Target, a replicative helicase loader/inhibitor from Priestia, or possibly one domain of it: MKKIEVIDLLDHLSRIYLGRFKPDERTLDAWYFHLASEKKDEIFNNLKAYVAINKFPPVVSDLLSNQSNLRYFDFDKNFSSGGLDNESKD

Starting binder, a nanobody numbered sequentially along its chain: QVQLQESGGGLVQAGGSLRLSCAASGSTISNYPVGWYRQAPGKQRELVAVIGPLFRFLADSVKGRFTISRDNAKNTVYLQMDSLRPEDTAVYYCNAIDGFDGDADYWGQGTQVTVSS

Folding the sequences together gives this model.
């Protein structure tokens, strides 16, 4: 992601969470460090999914694709498993 | 739809100053990040500064020399460039984005800045 895109993301979070999320320049530096290698569209899609169901602001890891996918994958896996596990791994 | 127009470029001697303006029309940009980029001949476009609703960013190469500001009443963003160097010679572009509620990515046409030694 470009730095201006991370700034845009942090600004949206501040508006959505109304005083519960107060980013500053150090927040930008920390989030950019983790998001710079990520795809903009994936992160903004994860943001939209996260804010739709969560009352509290995310940490940066909540927006990384591996964290969001694992949560929804566990729901499908629990339904599929039925108390028996035929798979050796996730 | 937003239209962006840069102005304030020109020829200046090293150590001089210029003030670039990015005027928006069509809609207000006061709630969106606005960035200044520059592109020198044969180089990739690079981010120089951003002003958002919450905070500002300046690239390390321009910290202490450039200042970014906004006048919401005029729907305009400014880049004050002091202590100019020949390496600051580039076309400067204004960019306004909103990646969340729309696919907004607006660019100006650019303004030339030339710093002579």
């Amino acid at each position: 992601m470009k730095k201006i895109e991370v700034i845009d993301l942090l600004d949206h979070l501040s508006r959505i969470y109304l005083g519960r999320f107060k980013p500053d320049e150090r927040t930008l530096d920390a989030w950019y460090f983790h998001l710079a290698s990520e795809k903009k569209d994936e992160i903004f899609n994860n943001l939209k999914a996260y804010v739709a169901i969560n009352k509290f602001p995310p940490v940066v890891s909540d927006l990384l694709s591996n964290q969001s996918n694992l949560r929804y994958f566990d729901f499908d896996k629990n339904f599929s498993s039925g108390g028996l596990d035929n798979e050796s791994k996730d | 739809q937003v239209q962006l127009q840069e102005s304030g470029g020109g020829l200046v001697q090293a150590g001089g100053s210029l003030r670039l303006s990015c005027a928006a029309s069509g809609s207000t940009i006061s709630n969106y990040p606005v960035g200044w980029y520059r592109q020198a001949p044969g180089k990739q476009r690079e981010l120089v500064a951003v002003i958002g609703p919450l905070f500002r960013f300046l690239a390390d190469s321009v910290k202490g020399r450039f200042t970014i500001s906004r006048d919401n009443a005029k729907n305009t963003v400014y880049l004050q460039m002091d202590s100019l160097r020949p390496e600051d010679t580039a076309v400067y572009y204004c960019n306004a984005i909103d990646g969340f509620d729309g696919d907004a990515d607006y660019w100006g046409q650019g303004t030339q800045v030339t710093v002579s030694s």

The site was mostly helical. Binder CDR1 lay against target I4, I7, D8 and R15, while CDR2 covered K3, I4, I7, L10, D11, L28 and the loop residue P23. CDR3 reached from target I4, E5 and D8 to H12, I16, F44, L47 and K48.

All structures and outcomes here were computed, and none was measured in an assay. Each mutant was built from the best design so far, called the template, and compared with it.

## Mutant 1: N31A, P33R and F100L

Binder N31 hydrogen-bonded through its backbone to target R15, P33 rested on I4, I7 and D8, and F100 lay among H12, I16, F44, L47 and K48. The triple mutant was predicted to lose much of its affinity. It could not be placed reliably on the target, and no single mutation could be blamed.

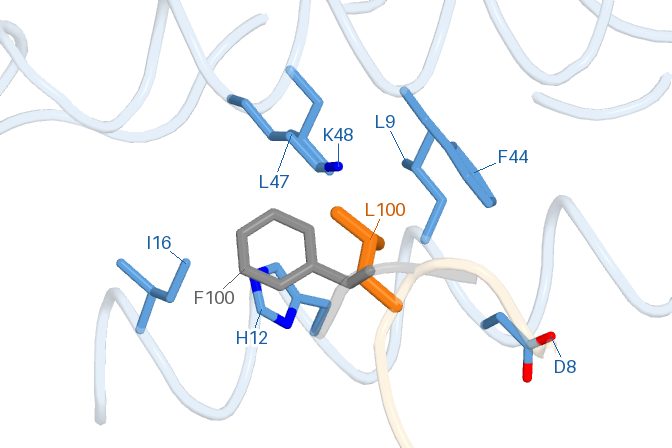
F100L is shown near target H12, F44, L47 and K48, with the old side chain gray, the new one orange and target residues blue. The close-ups each come from a single predicted structure, whose polar contacts are dashed; the text goes by what most predictions agree on, which may be fewer bonds.

## Mutant 2: G99K

The backbone of G99, in CDR3, hydrogen-bonded to target D8. G99K was likely a setback, and its binding position was uncertain. Lysine might seem a good partner for aspartate, but the loop may have needed glycine's small size or flexibility to bring its backbone close.

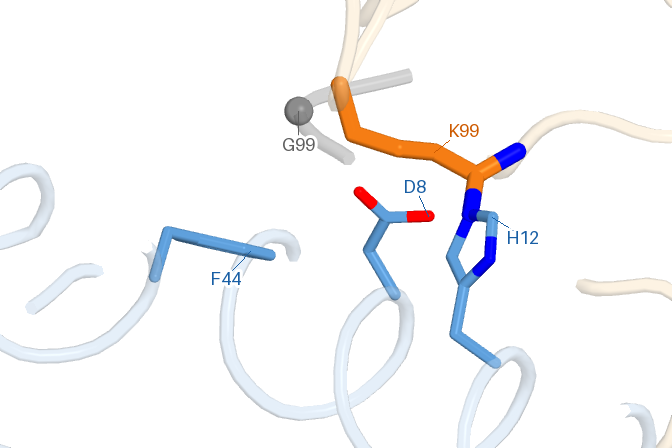
G99K is shown with target D8, H12 and F44.

## Mutant 3: N95T

N95, at the base of CDR3, only grazed target I4. With N95T, the interface was predicted to bind far worse, and no dependable model of the complex emerged. So faint a contact did not explain the loss; the asparagine may have supported the loop's shape.

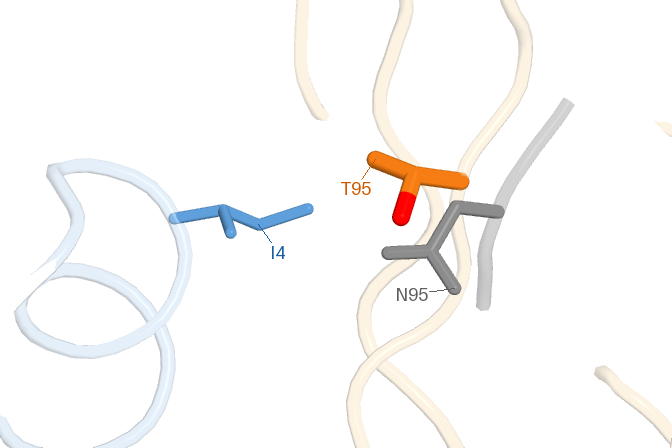
N95T is shown with target I4.

## Mutant 4: F55Y

F55, in CDR2, lay against target I7, L10, P23, D24 and L28. After F55Y, the complex was expected to form far less readily. Its geometry was unresolved, but this largely hydrophobic patch may have had neither room nor a partner for the added hydroxyl.

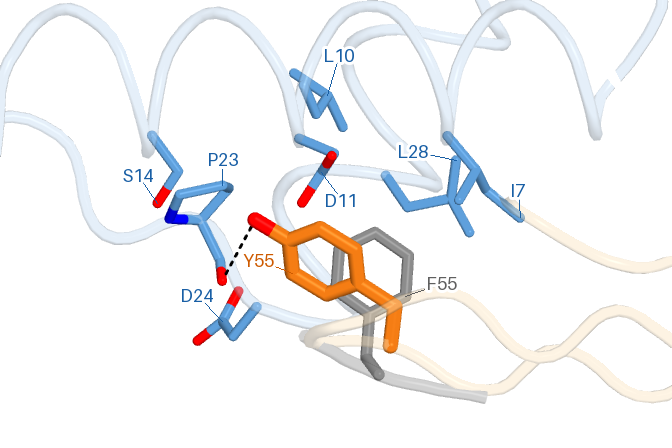
F55Y is shown with target residues including I7, L10, P23 and L28.

## Mutant 5: N95L

This mutation replaced the binder asparagine at the edge of target I4 with a hydrophobic residue of similar size. The mutant was predicted to be the weaker binder, with no trustworthy placement. Threonine and leucine both lack asparagine's amide, which may have mattered more than size.

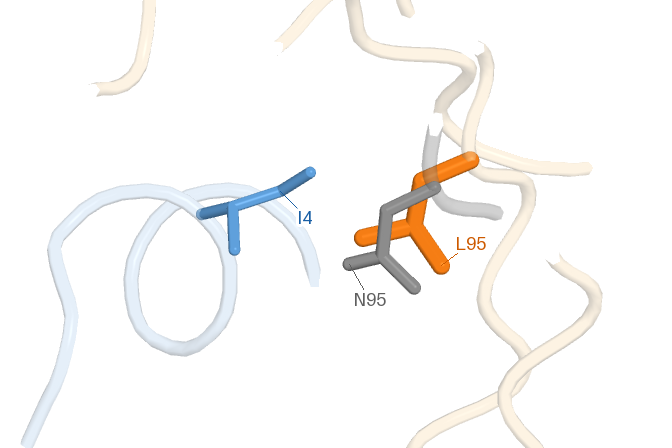
N95L is shown with target I4.

## Mutant 6: P53Q

P53, in CDR2, rested on target D11. The P53Q mutant was predicted to gain affinity and became the template.

Q53 lay against target D11 and R15, hydrogen-bonding to R15 and, through its backbone, to D11. The backbone of binder L54 also bonded to D11. Proline has neither a backbone NH nor a polar side chain, so glutamine probably let the loop engage these charged residues better.

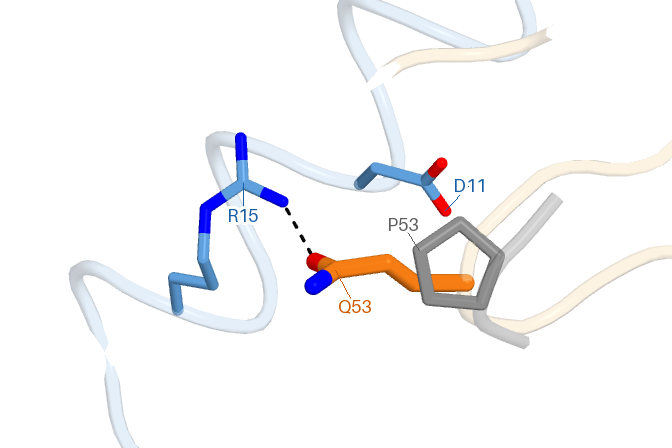
P53Q is shown with target D11 and R15.

## Mutant 7: F100E

Binder F100 lay against target H12, F44, L47 and K48, with a backbone hydrogen bond to K48. F100E was likely a step backward. The glutamate kept only the contact with H12, suggesting that the nearby lysine could not make up for lost hydrophobic packing.

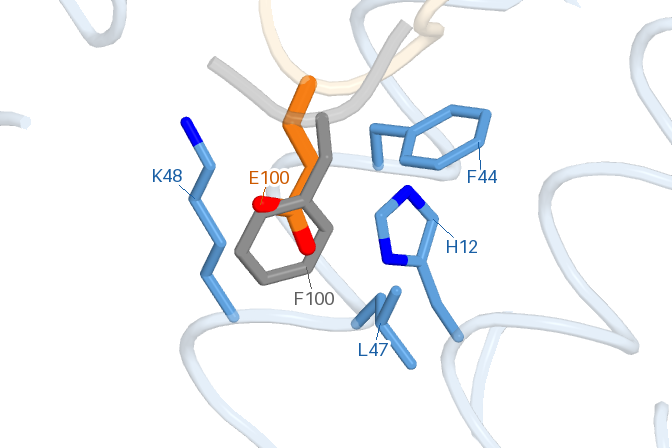
F100E is shown with target H12, F44, L47 and K48.

## Mutant 8: L54R

Binder L54 touched target S14 and P23, and its backbone bonded to D11. With L54R, the interface was predicted to bind about the same, and the template was kept. R54 stayed on P23 and hydrogen-bonded to S14 instead of D11, apparently an even trade.

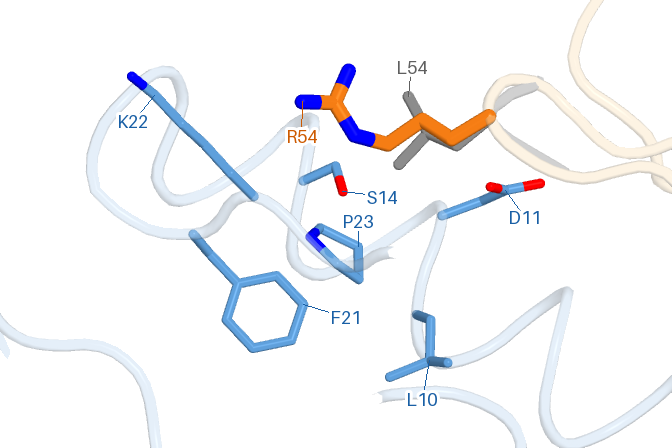
L54R is shown with target residues including D11, S14 and P23.

## Mutant 9: D103G

D103, in CDR3, sat near the like charge of target D41. After D103G, the complex was expected to form about as readily, so the mutation was not kept. Glycine only brushed target K40. Removing the acid may have given up attraction to K40 along with repulsion from D41.

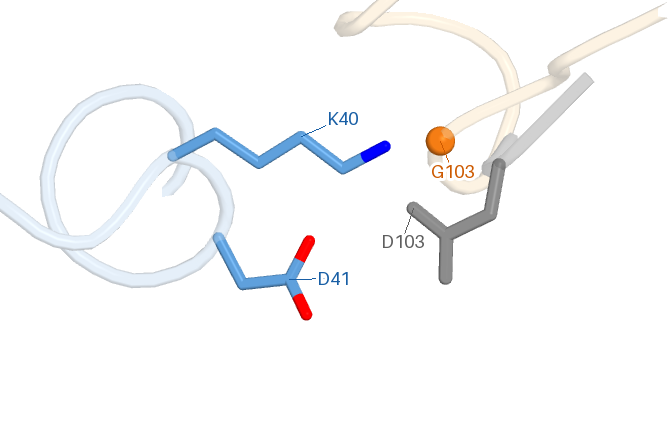
D103G is shown with target K40 and D41.

## Mutant 10: V34A, G52R and G99A

Binder V34 lightly touched target I4, G52 skimmed I7 and D11, and the G99 backbone bonded to D8. This mutant was predicted to be by far the weaker binder, and its position on the target was uncertain. Crowding by arginine or loss of flexibility at 99 was plausible, but the effects could not be separated.

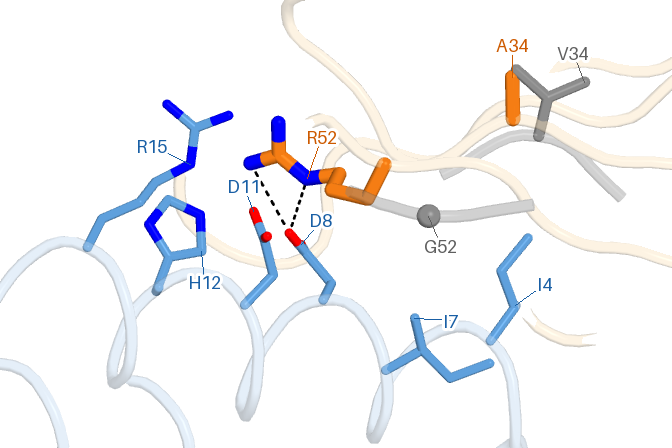
G52R and V34A are shown with target residues including I4, I7 and D11.

## Mutant 11: P33K

P33, in CDR1, rested on target I4 and D8. The P33K mutant was predicted to lose a great deal of affinity.

K33 formed salt bridges with target D8 and D11, but left I4 and approached the positive R15. Binder F57 gained contact with I7, while Q53 lost its packing on D11. The salt bridges probably could not repay the repulsion and the loss of proline's compact fit.

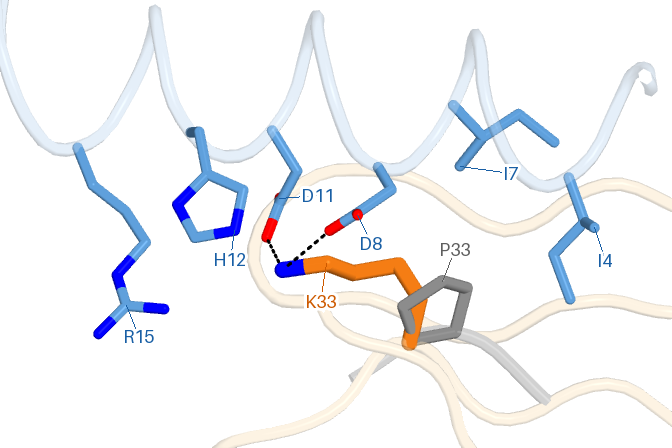
P33K is shown with target residues including I4, D8, D11 and R15.

## Mutant 12: F55I

Binder F55 contacted target I7, L10, P23, D24, E25 and L28. F55I was likely a large improvement, and it joined P53Q in the template.

I55 kept L10, P23, D24 and L28, and binder F57 gained packing on L28, although the L54 backbone lost its bond to D11. Together with F55Y, this suggested that a smaller hydrophobic side chain fitted better, even while touching less of the target.

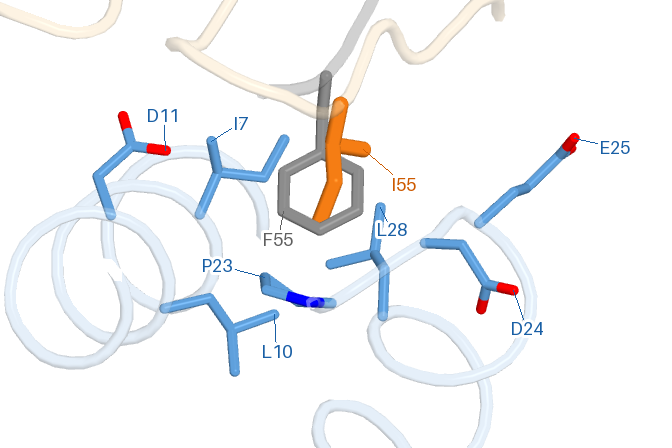
F55I is shown with target residues including I7, L10, P23 and L28.

## Mutant 13: F100I

Binder F100 lay among target H12, I16, F44, L47 and K48. With F100I, the interface was predicted to bind much as before, and the template stood. I100 kept H12, F44, L47 and the backbone bond to K48, and added D8 and L9. An aromatic ring was apparently dispensable if the packing was replaced.

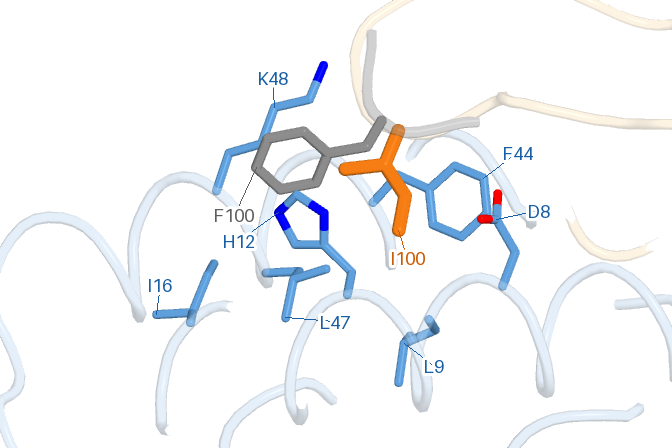
F100I is shown with target residues including L9, H12, F44 and L47.

## Mutant 14: F57Y, F100T and D103K

Binder F57 touched target K3 and L28, F100 occupied the patch around H12 and F44, and D103 formed a salt bridge with K40 close to D41. The mutant's complex was expected to form about as readily, and none of the mutations was kept.

Y57 preserved its contacts, T100 held only H12 and F44, and K103 had no lasting partner. Binder N31 gained a backbone bond to R15, while I55 left L10. Gains and losses may have cancelled.

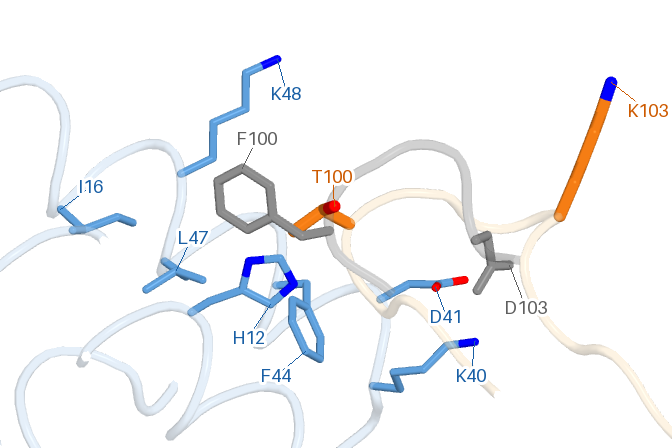
F100T and D103K are shown with target residues including H12, K40, D41 and F44.

## Mutant 15: F100H

Here histidine replaced the binder phenylalanine that lay on target H12, I16, F44, L47 and K48. The mutant was predicted to bind more weakly than the template. H100 made only a glancing contact with H12. Like glutamate, it lost target F44, which the tolerated isoleucine and threonine had retained, so that contact may have been important.

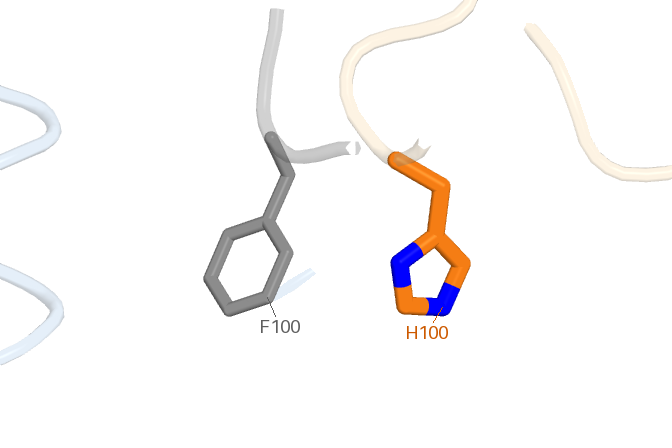
F100H is shown with the old binder laid onto the new pose and no target residue close enough to draw.

## Mutant 16: N95I

Binder N95 still only brushed target I4. The N95I mutant was predicted to lose affinity sharply. I95 touched I4 just as lightly, while binder Q53 lost its hydrogen bond to R15. That distant change fitted the idea that N95 helped organize the binding loops.

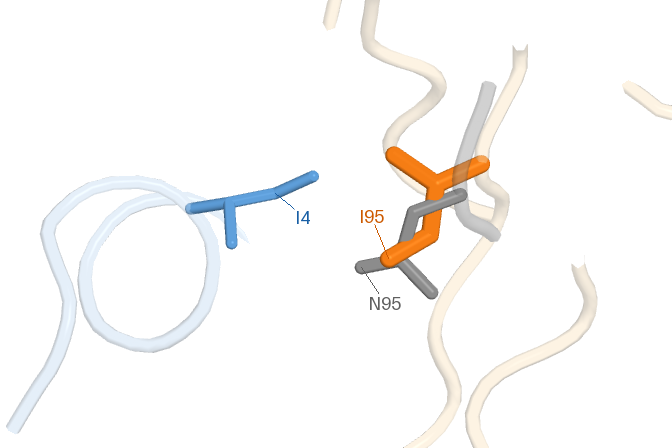
N95I is shown with target I4.

## Mutant 17: V50Y

V50, in CDR2, sat against target I4 and I7. V50Y was likely a major setback, and the mutant could not be positioned with confidence. Tyrosine was probably too bulky for a place where valine already met the helix.

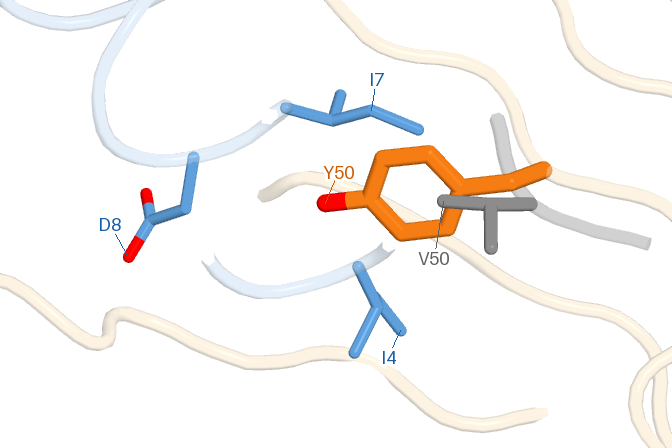
V50Y is shown with target I4, I7 and D8.

## Mutant 18: G52T, L54R and G102N

Binder G52 skimmed target I7 and D11, L54 rested on P23, and G102 had no stable contact. With these mutations, the interface was predicted to bind better, and all three entered the template.

T52 packed against and hydrogen-bonded to target D11. R54 lay on R15 and bonded to D11 through its backbone, while N102 hydrogen-bonded to K40 and D41. Binder I55 gained I7 and D11, and F57 gained I7, but P33 left I4 and Q53 left D11.

The new polar contacts plausibly outweighed those losses. L54R alone had been neutral on an earlier template, and no single mutation could be credited here.

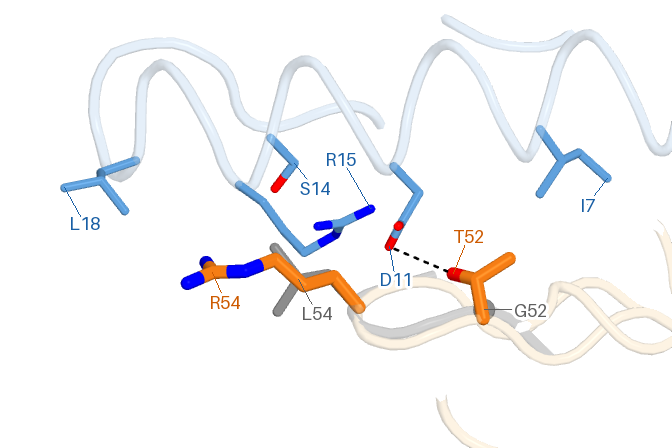
L54R and G52T are shown with target I7, D11, S14, R15 and L18, with the old binder laid onto the new pose.

## Mutant 19: P33R

Binder P33 now rested only on target D8. After P33R, the complex was expected to form far less readily.

R33 formed a salt bridge with D8 and touched I4, but the binder shifted. Its N31 backbone bonded to R15 and R54 reached K22 and P23, while T52 lost its bond to D11, Q53 left R15, and framework L47 left K3. As with lysine, a long cation here seemed to disturb neighbouring contacts.

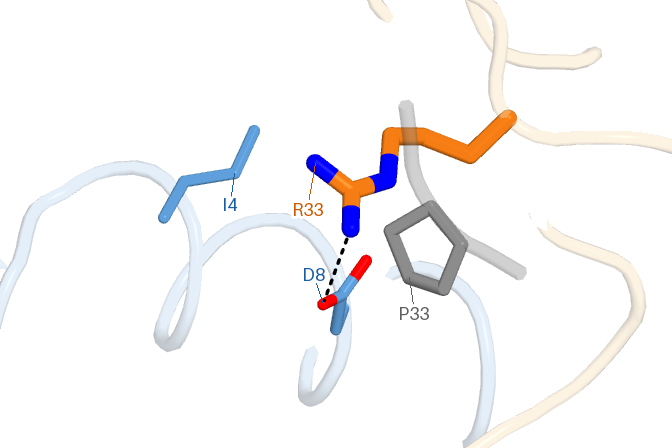
P33R is shown with target I4 and D8.

## What the target wants

The best design was mutant 18, carrying G52T, P53Q, L54R, F55I and G102N. It was predicted to bind far better than the starting nanobody, with a confidently modelled interface.

Final sequence: QVQLQESGGGLVQAGGSLRLSCAASGSTISNYPVGWYRQAPGKQRELVAVITQRIRFLADSVKGRFTISRDNAKNTVYLQMDSLRPEDTAVYYCNAIDGFDNDADYWGQGTQVTVSS

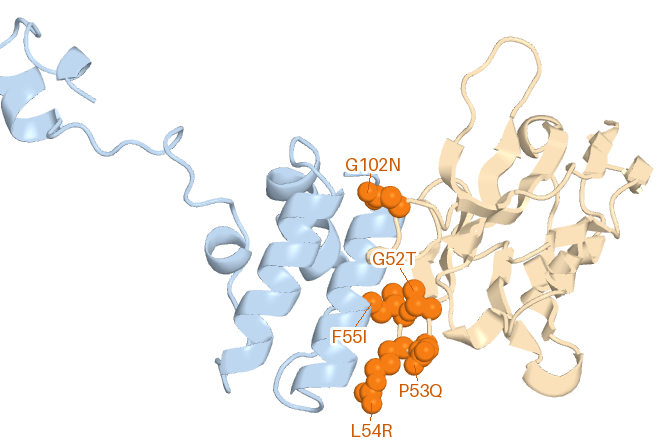
The final complex is shown with the target pale blue, the binder pale orange and the mutated side chains as orange spheres.

The predictions favored hydrophobic cover for target I4, I7, L10 and L28, supplied by binder V50, I55, F57 and I97, with isoleucine preferred to an aromatic ring at 55. Beside this patch, they favored polar residues at 52 to 54 facing target D11 and R15. Q53 helped on its own, whereas T52 and R54 were favored only as a set with N102, which bonded to target K40 and D41.

In CDR3, the models favored keeping G99 for its backbone bond to target D8, and a side chain at 100 that reached H12 and F44, such as phenylalanine or isoleucine. Position 103 appeared tolerant.

They disfavored tyrosine at binder positions 50 and 55, lysine at 99, glutamate or histidine at 100, and every replacement tried for N95, however little it touched the target. They also favored keeping P33, where lysine and arginine formed salt bridges yet were predicted to bind far worse.